Nanobody design against an alphaproteobacterial DUF2794 protein

The nanobody covers a patch of the target, a DUF2794 domain-containing protein from Alphaproteobacteria, made up of one helix face, the loop leading into it and a neighbouring strand. All structures and binding effects here are model predictions, and none is an experimental finding.

Target sequence: MQTVSPTARPKPEPVMWTRRELDTILRVYGRFVAQGEWKDYAIDGLRTEAVFSIFRRHSEMPMFSVIKTPADANRQGQFKVVSVSGQILKRGHDLTQVMTVFDKKKFRVID

Starting nanobody: QVQLQESGGGLVQPGGSLRLSCAASGTTDSLYYAGWYRQAPGKERELVASIAGVGFTKYAESVEGRFTISRDNVKNTLYLQMNSLKPEDTAMYYCRDDLDNSWGQGTQVTVSS

Numbering is sequential along each chain, with no antibody scheme applied. On the target, the loop holds Met16, Trp17 and Thr18, the helix presents Arg19, Leu22, Asp23, Leu26, Tyr29 and Gly30, and the strand carries Asp40, Tyr41 and Ile43. Mutations are always in the nanobody, and each round builds on the working design, the best one so far.

Round 1 changes tyrosine 32 to phenylalanine in CDR1 and aspartate 100 to glutamate in CDR3, and predicted affinity rises sharply. Tyr32 touches only the target's Arg19, whereas Phe32 also reaches Leu22 and Asp23. The pose shifts: the nanobody's Tyr33 gives up Leu26 and its hydrogen bonds to Asp23, and meets Ile43. Position 100 has no steady contact either way, so the likelier cause is a ring that settles better against the helix without its hydroxyl. Both mutations are kept.

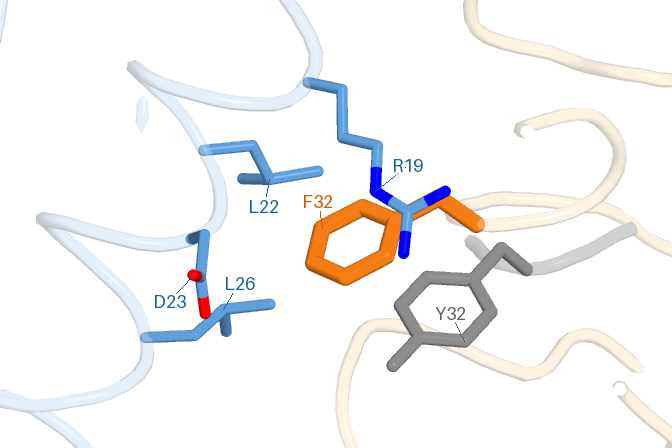
Tyrosine 32 to phenylalanine beside the target's Arg19, Leu22, Asp23 and Leu26, with the old side chain gray, the new one orange and target residues blue. The close-ups each come from a single predicted structure, whose polar contacts are dashed; only those that persist from model to model count as bonds in the text.

Round 2 takes aspartate 29 to glutamate in CDR1 and phenylalanine 32 to tyrosine, which is predicted to diminish binding greatly. Glu29 keeps the salt bridge to the target's Arg19 but loses the backbone hydrogen bond. Tyr32 retreats to Arg19 alone and Tyr33 returns to Asp23, suggesting that the hydroxyl at 32 favors the starting pose. Neither mutation is retained.

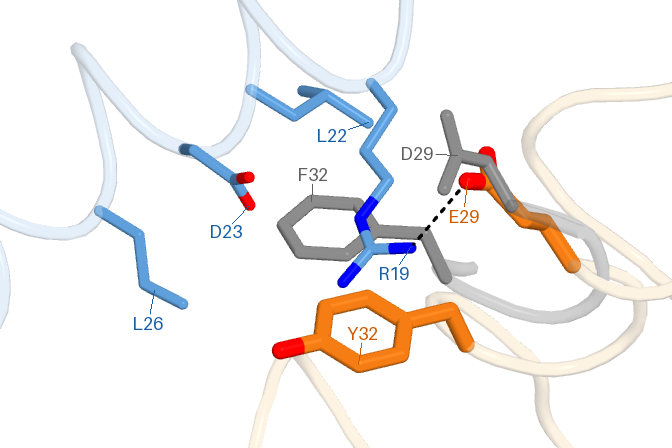
Phenylalanine 32 to tyrosine and aspartate 29 to glutamate, with the target's Arg19, Leu22, Asp23 and Leu26.

With aspartate 29 to glutamine and leucine 99 to glutamate, round 3 is far less likely to bind, by the model. No reliable pose emerges. Gln29 lacks the charge that pairs with the target's Arg19, and Glu99 puts a charge where CDR3 lies against nonpolar Met16 and Leu22. Either could be responsible, and both are dropped.

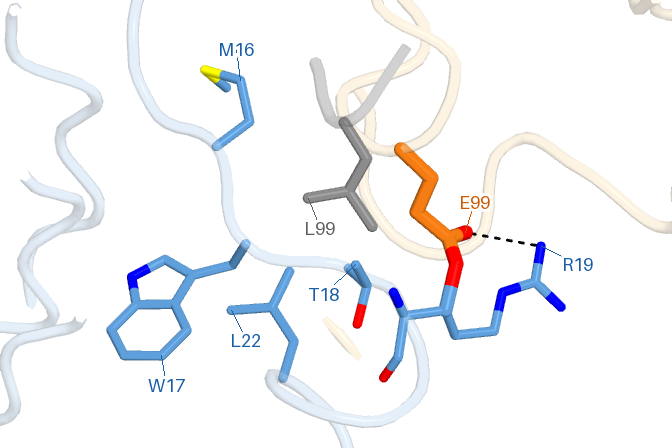
Leucine 99 to glutamate near the target's Met16, Trp17, Thr18, Arg19 and Leu22.

Round 4 pairs phenylalanine 56 to leucine in CDR2 with leucine 99 to glutamine, and predicted affinity falls steeply. Phe56 spans the target's Leu26, Tyr29, Gly30 and Tyr41, but Leu56 reaches only Tyr29. Gln99 trades Met16 for a hydrogen bond to the backbone of Trp17, and the pose shifts. The new bond apparently cannot repay the lost packing, so the working design stays.

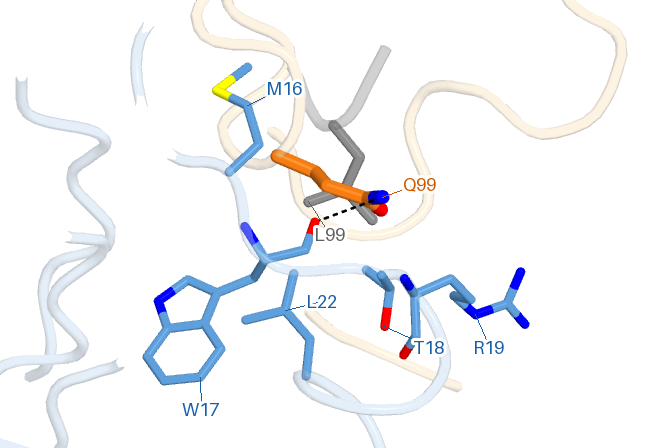
Leucine 99 to glutamine alongside the target's Met16, Trp17, Thr18, Arg19 and Leu22.

In round 5, tyrosine 33 to leucine and lysine 58 to leucine are together predicted to be very damaging. The model cannot place this variant with confidence. Tyr33 rests on the target's Leu22 and Ile43, while Lys58 in CDR2 forms a salt bridge with Asp40 and a hydrogen bond to the backbone of Tyr41. Leucine can supply neither polar link. The pair is discarded.

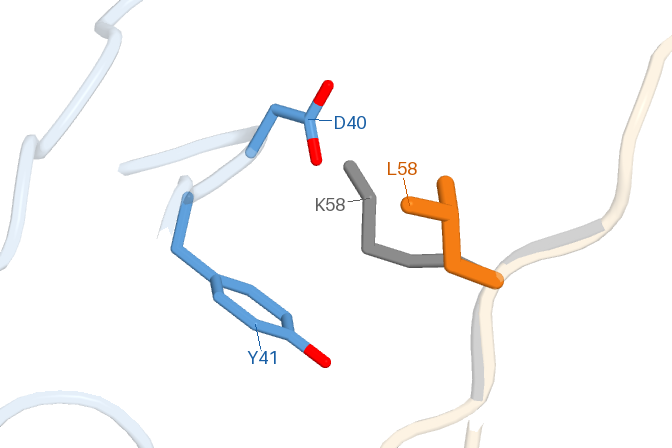
Lysine 58 to leucine, laid onto the earlier design's pose, by the target's Asp40 and Tyr41.

Round 6 combines aspartate 29 to glutamate with alanine 52 to valine in CDR2, and is expected to enhance affinity. Ala52 only grazes the target's Leu26 and Tyr41, whereas Val52 packs against both, plus Leu22 and Ile43. Glu29 keeps the backbone hydrogen bond to Arg19 without the salt bridge. Valine filling a nonpolar hollow between helix and strand is the more plausible source of the gain, though it is not tested alone. Both mutations join the working design.

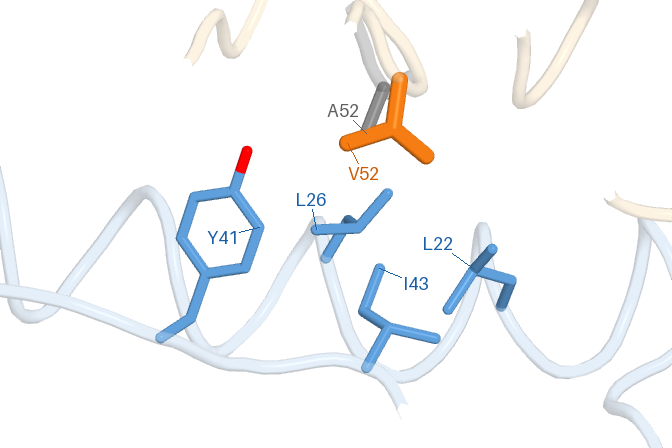
Alanine 52 to valine among the target's Leu22, Leu26, Tyr41 and Ile43.

Aspartate 98 to serine and leucine 99 to phenylalanine, in round 7, lower predicted affinity substantially. Position 98 just brushes the target's Met16 either way. Phe99 leaves Met16 and lies on Thr18, Arg19 and Leu22, while CDR1 loses its backbone hydrogen bond to Arg19 and some helix packing. The larger ring may be crowding the neighbouring loop. Neither mutation goes forward.

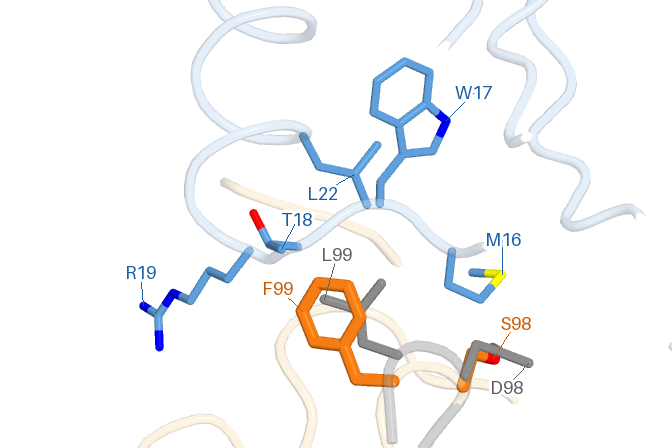
Leucine 99 to phenylalanine and aspartate 98 to serine, with the target's Met16, Trp17, Thr18, Arg19 and Leu22.

Round 8 tries tyrosine 33 to phenylalanine and glycine 53 to tyrosine, and the model finds binding much less likely. The pose becomes uncertain. Gly53 sits at the edge of the target's Leu26, where a large ring may not fit, and the cost of removing Tyr33's hydroxyl cannot be separated from that. Both are set aside.

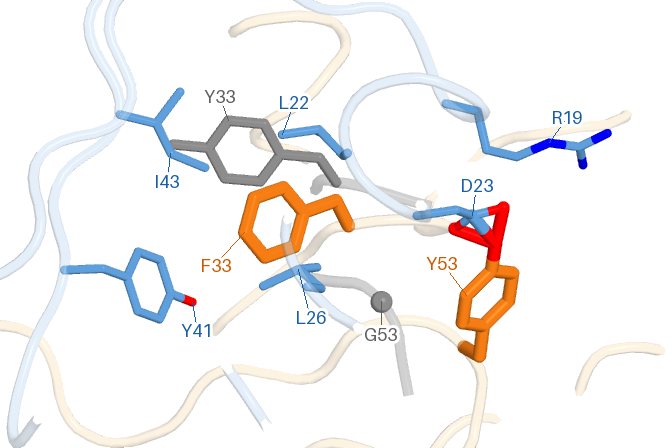
Tyrosine 33 to phenylalanine and glycine 53 to tyrosine, near the target's Arg19, Leu22, Asp23, Leu26, Tyr41 and Ile43.

Round 9 changes serine 30 to glycine and aspartate 98 to phenylalanine, which is predicted to boost binding. Position 30 makes no lasting contact in either form, and Phe98 skims the target's Met16 just as Asp98 does. The contacts do not explain the gain. Both mutations are carried forward.

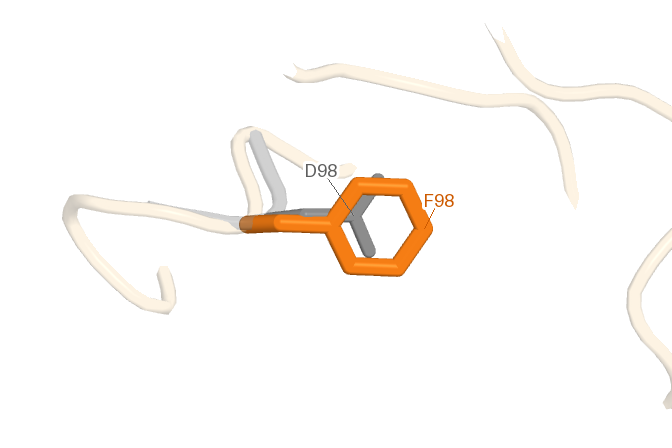
Aspartate 98 to phenylalanine, with no target residue close enough to be drawn.

Round 10 brings phenylalanine 56 to arginine and lysine 58 to tryptophan, and is expected to reduce affinity severely. No dependable pose is found. Arginine puts a charge on the largely nonpolar surface around the target's Leu26 and Gly30, and tryptophan cannot pair with Asp40, so both CDR2 anchors are probably disturbed. The working design is unchanged.

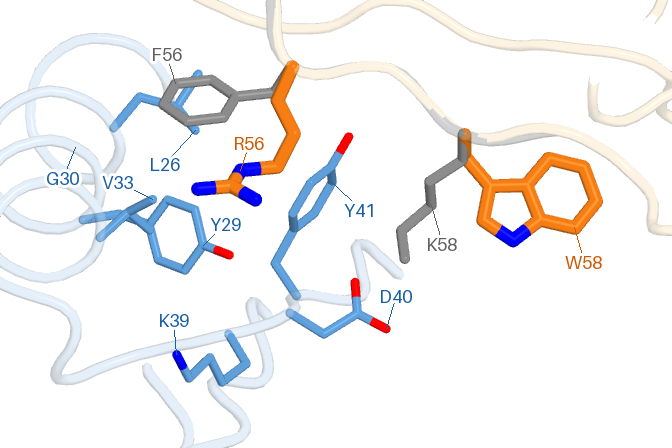
Phenylalanine 56 to arginine and lysine 58 to tryptophan, laid onto the earlier design's pose, with the target's Leu26, Tyr29, Gly30, Asp40 and Tyr41.

For phenylalanine 32 to asparagine with threonine 57 to aspartate, in round 11, predicted affinity drops a long way. The model settles on no clear pose. Phe32 by now covers the target's Arg19, Leu22, Asp23 and Leu26, a stretch that small, polar asparagine is unlikely to match. Thr57 hardly meets the target's Tyr41, so its part is less clear. Neither is kept.

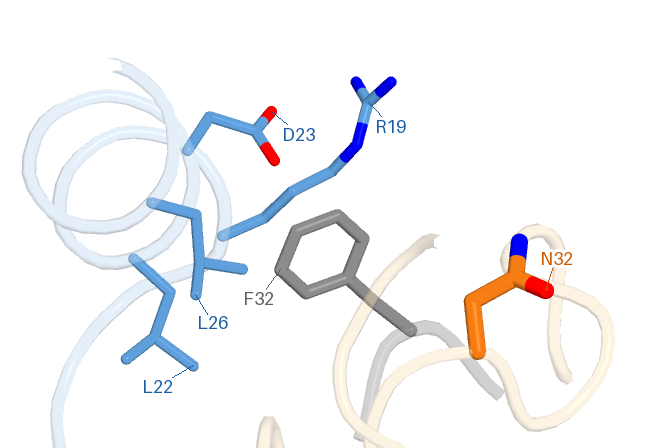
Phenylalanine 32 to asparagine facing the target's Arg19, Leu22, Asp23 and Leu26.

Round 12 makes phenylalanine 32 to tryptophan and leucine 99 to tyrosine, a combination predicted to be highly damaging. The placement is unreliable. The original residues both lie against the target's Arg19, and enlarging them together may overfill that end of the helix. Both mutations are dropped.

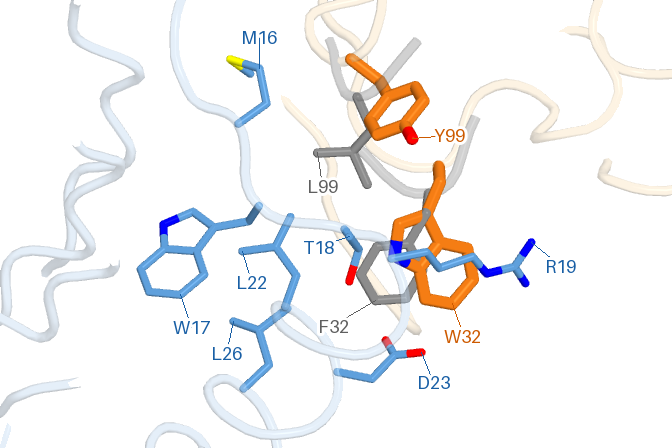
Leucine 99 to tyrosine and phenylalanine 32 to tryptophan, with the target's Met16 to Arg19, Leu22, Asp23 and Leu26.

In round 13, phenylalanine 56 to valine and asparagine 101 to alanine are expected to reduce affinity greatly. Val56 holds none of the ring's contacts, and as the pose shifts, Val52 comes away from the target's Leu22 and Ile43. Ala101 gains Pro14 and Met16, where Asn101 has no steady contact, but that seems a poor exchange. The working design stands.

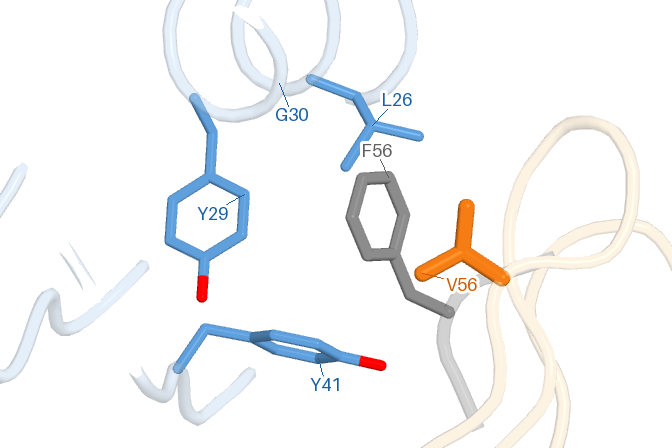
Phenylalanine 56 to valine by the target's Leu26, Tyr29, Gly30 and Tyr41.

Round 14, valine 52 to phenylalanine with leucine 99 to valine, is much less likely to bind, by the model. It yields no trustworthy pose. The hollow that takes Val52 may be too tight for a ring, and the shorter Val99 may fall short of the target's Met16 and Arg19. The pair is not adopted.

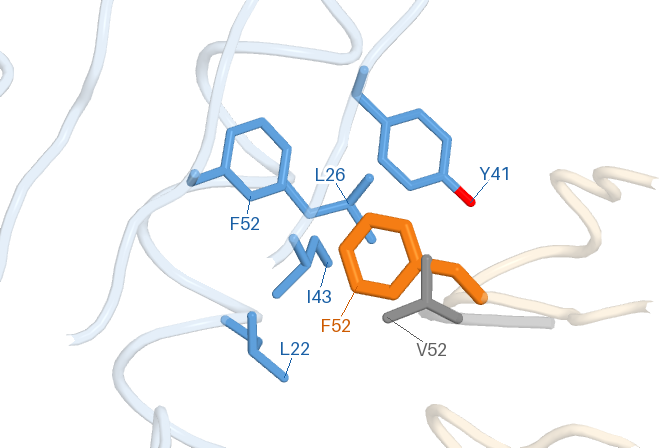
The nanobody's valine 52 to phenylalanine, with the target's Leu22, Leu26, Tyr41, Ile43 and Phe52.

Round 15 introduces phenylalanine 32 to serine and leucine 99 to arginine, and predicted affinity falls heavily. The complex is not confidently modelled. Serine offers little to cover the helix, and Arg99 would bring a positive charge close to the target's Arg19. Both are discarded.

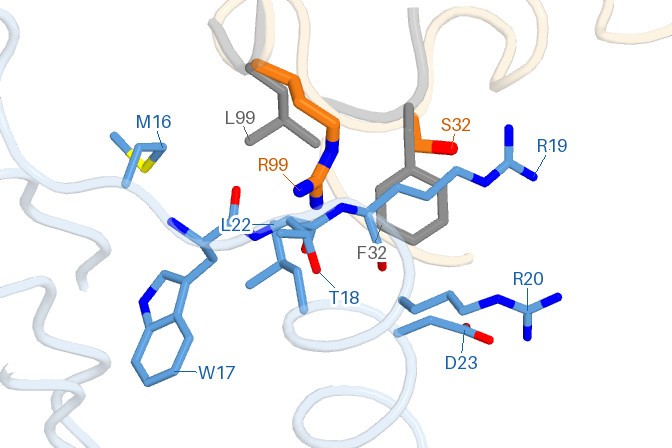
Leucine 99 to arginine and phenylalanine 32 to serine, laid onto the earlier design's pose, with the target's Met16 to Arg20, Leu22 and Asp23.

Valine 52 to isoleucine and threonine 57 to isoleucine, in round 16, are predicted to diminish binding. Ile52 keeps the target's Leu26, Tyr41 and Ile43 but loses Leu22, while position 57 stays peripheral. The pose shifts, with Phe32 losing most of its helix packing and Tyr33 returning to Asp23. Even one extra carbon at 52 may be enough to displace CDR1. Neither mutation is retained.

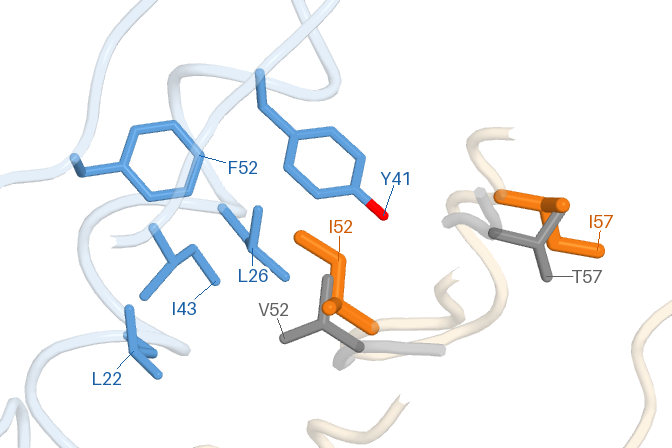
The nanobody's valine 52 to isoleucine and threonine 57 to isoleucine, with the target's Leu22, Leu26, Tyr41, Ile43 and Phe52.

Round 17 changes valine 52 to leucine and lysine 58 to glycine, with a large fall in predicted affinity. No convincing pose results. Glycine removes the side chain that pairs with the target's Asp40, and leucine may fit the hollow poorly, so the cause is ambiguous. Both are left behind.

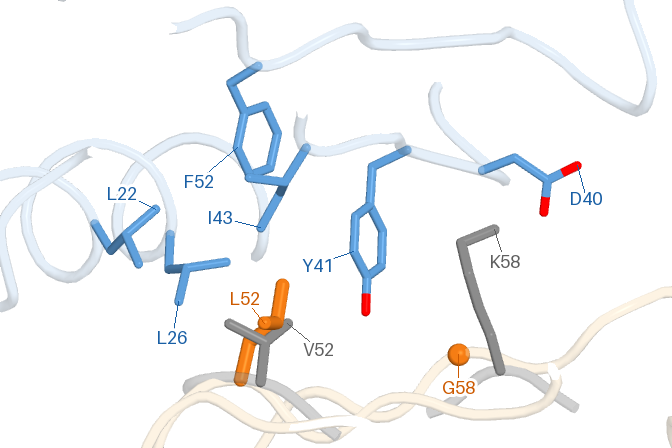
The nanobody's valine 52 to leucine and lysine 58 to glycine, with the target's Leu22, Leu26, Asp40, Tyr41, Ile43 and Phe52.

In round 18, valine 52 to asparagine and phenylalanine 56 to methionine make binding far less likely, by the model. The pose is poorly defined. Asparagine would bury a polar amide among the target's Leu22, Leu26 and Ile43, and methionine lacks a flat face to lay over Gly30. The working design is left as it is.

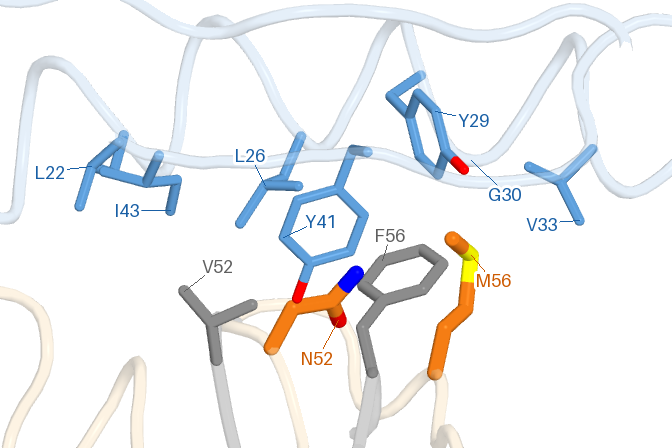
Phenylalanine 56 to methionine and valine 52 to asparagine, with the target's Leu22, Leu26, Tyr29, Gly30, Tyr41 and Ile43.

Round 19 pairs phenylalanine 32 to lysine with phenylalanine 56 to methionine, and is predicted to be severely damaging. Again the model has no firm placement. Both rings that cover the target's helix are gone, and Lys32 may be repelled by Arg19 even with Asp23 nearby. Neither mutation is kept.

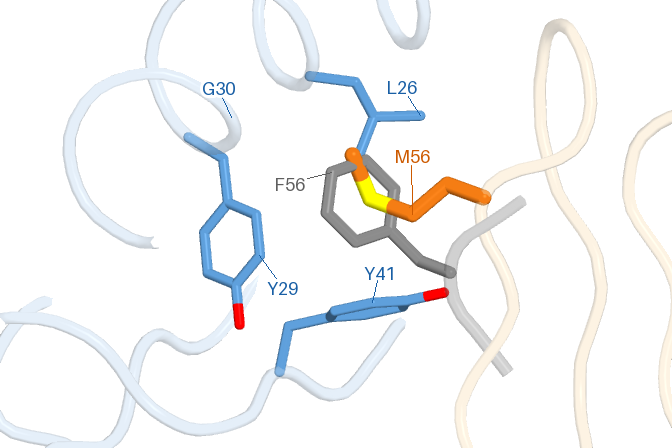
Phenylalanine 56 to methionine next to the target's Leu26, Tyr29, Gly30 and Tyr41.

The best design overall is the one from round 9, with a confidently modelled interface and much higher predicted affinity than the start. It carries Glu29, Gly30, Phe32, Val52, Phe98 and Glu100.

Final nanobody: QVQLQESGGGLVQPGGSLRLSCAASGTTEGLFYAGWYRQAPGKERELVASIVGVGFTKYAESVEGRFTISRDNVKNTLYLQMNSLKPEDTAMYYCRDFLENSWGQGTQVTVSS

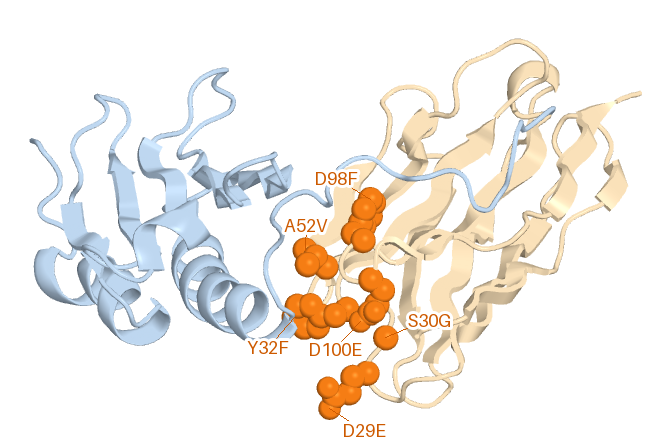
The whole final complex, with the target pale blue, the nanobody pale orange and the side chains that differ from the start as orange spheres.

The predictions favor close nonpolar packing on the target's helix and the hollow beside it, with polar links at the edges. In the nanobody, that means phenylalanine at 32 over the target's Arg19 to Leu26, tyrosine at 33 against Leu22 and Ile43, compact valine at 52 in the hollow, and phenylalanine at 56 across Leu26, Tyr29, Gly30 and Tyr41. At the margins, they favor lysine at 58 for the target's Asp40 and Tyr41, leucine at 99 for Met16 and Arg19, and an acidic residue at 29 near Arg19.

They disfavor a hydroxyl at 32, polar or charged replacements at the packing positions, anything larger than valine at 52, rings at 99, and loss of the ring at 56 or the lysine at 58. Poses in which Tyr33 hydrogen-bonds to the target's Asp23 consistently fare worse than those in which Phe32 lies across the helix. Because every round changes two residues, these single-position preferences remain inferences.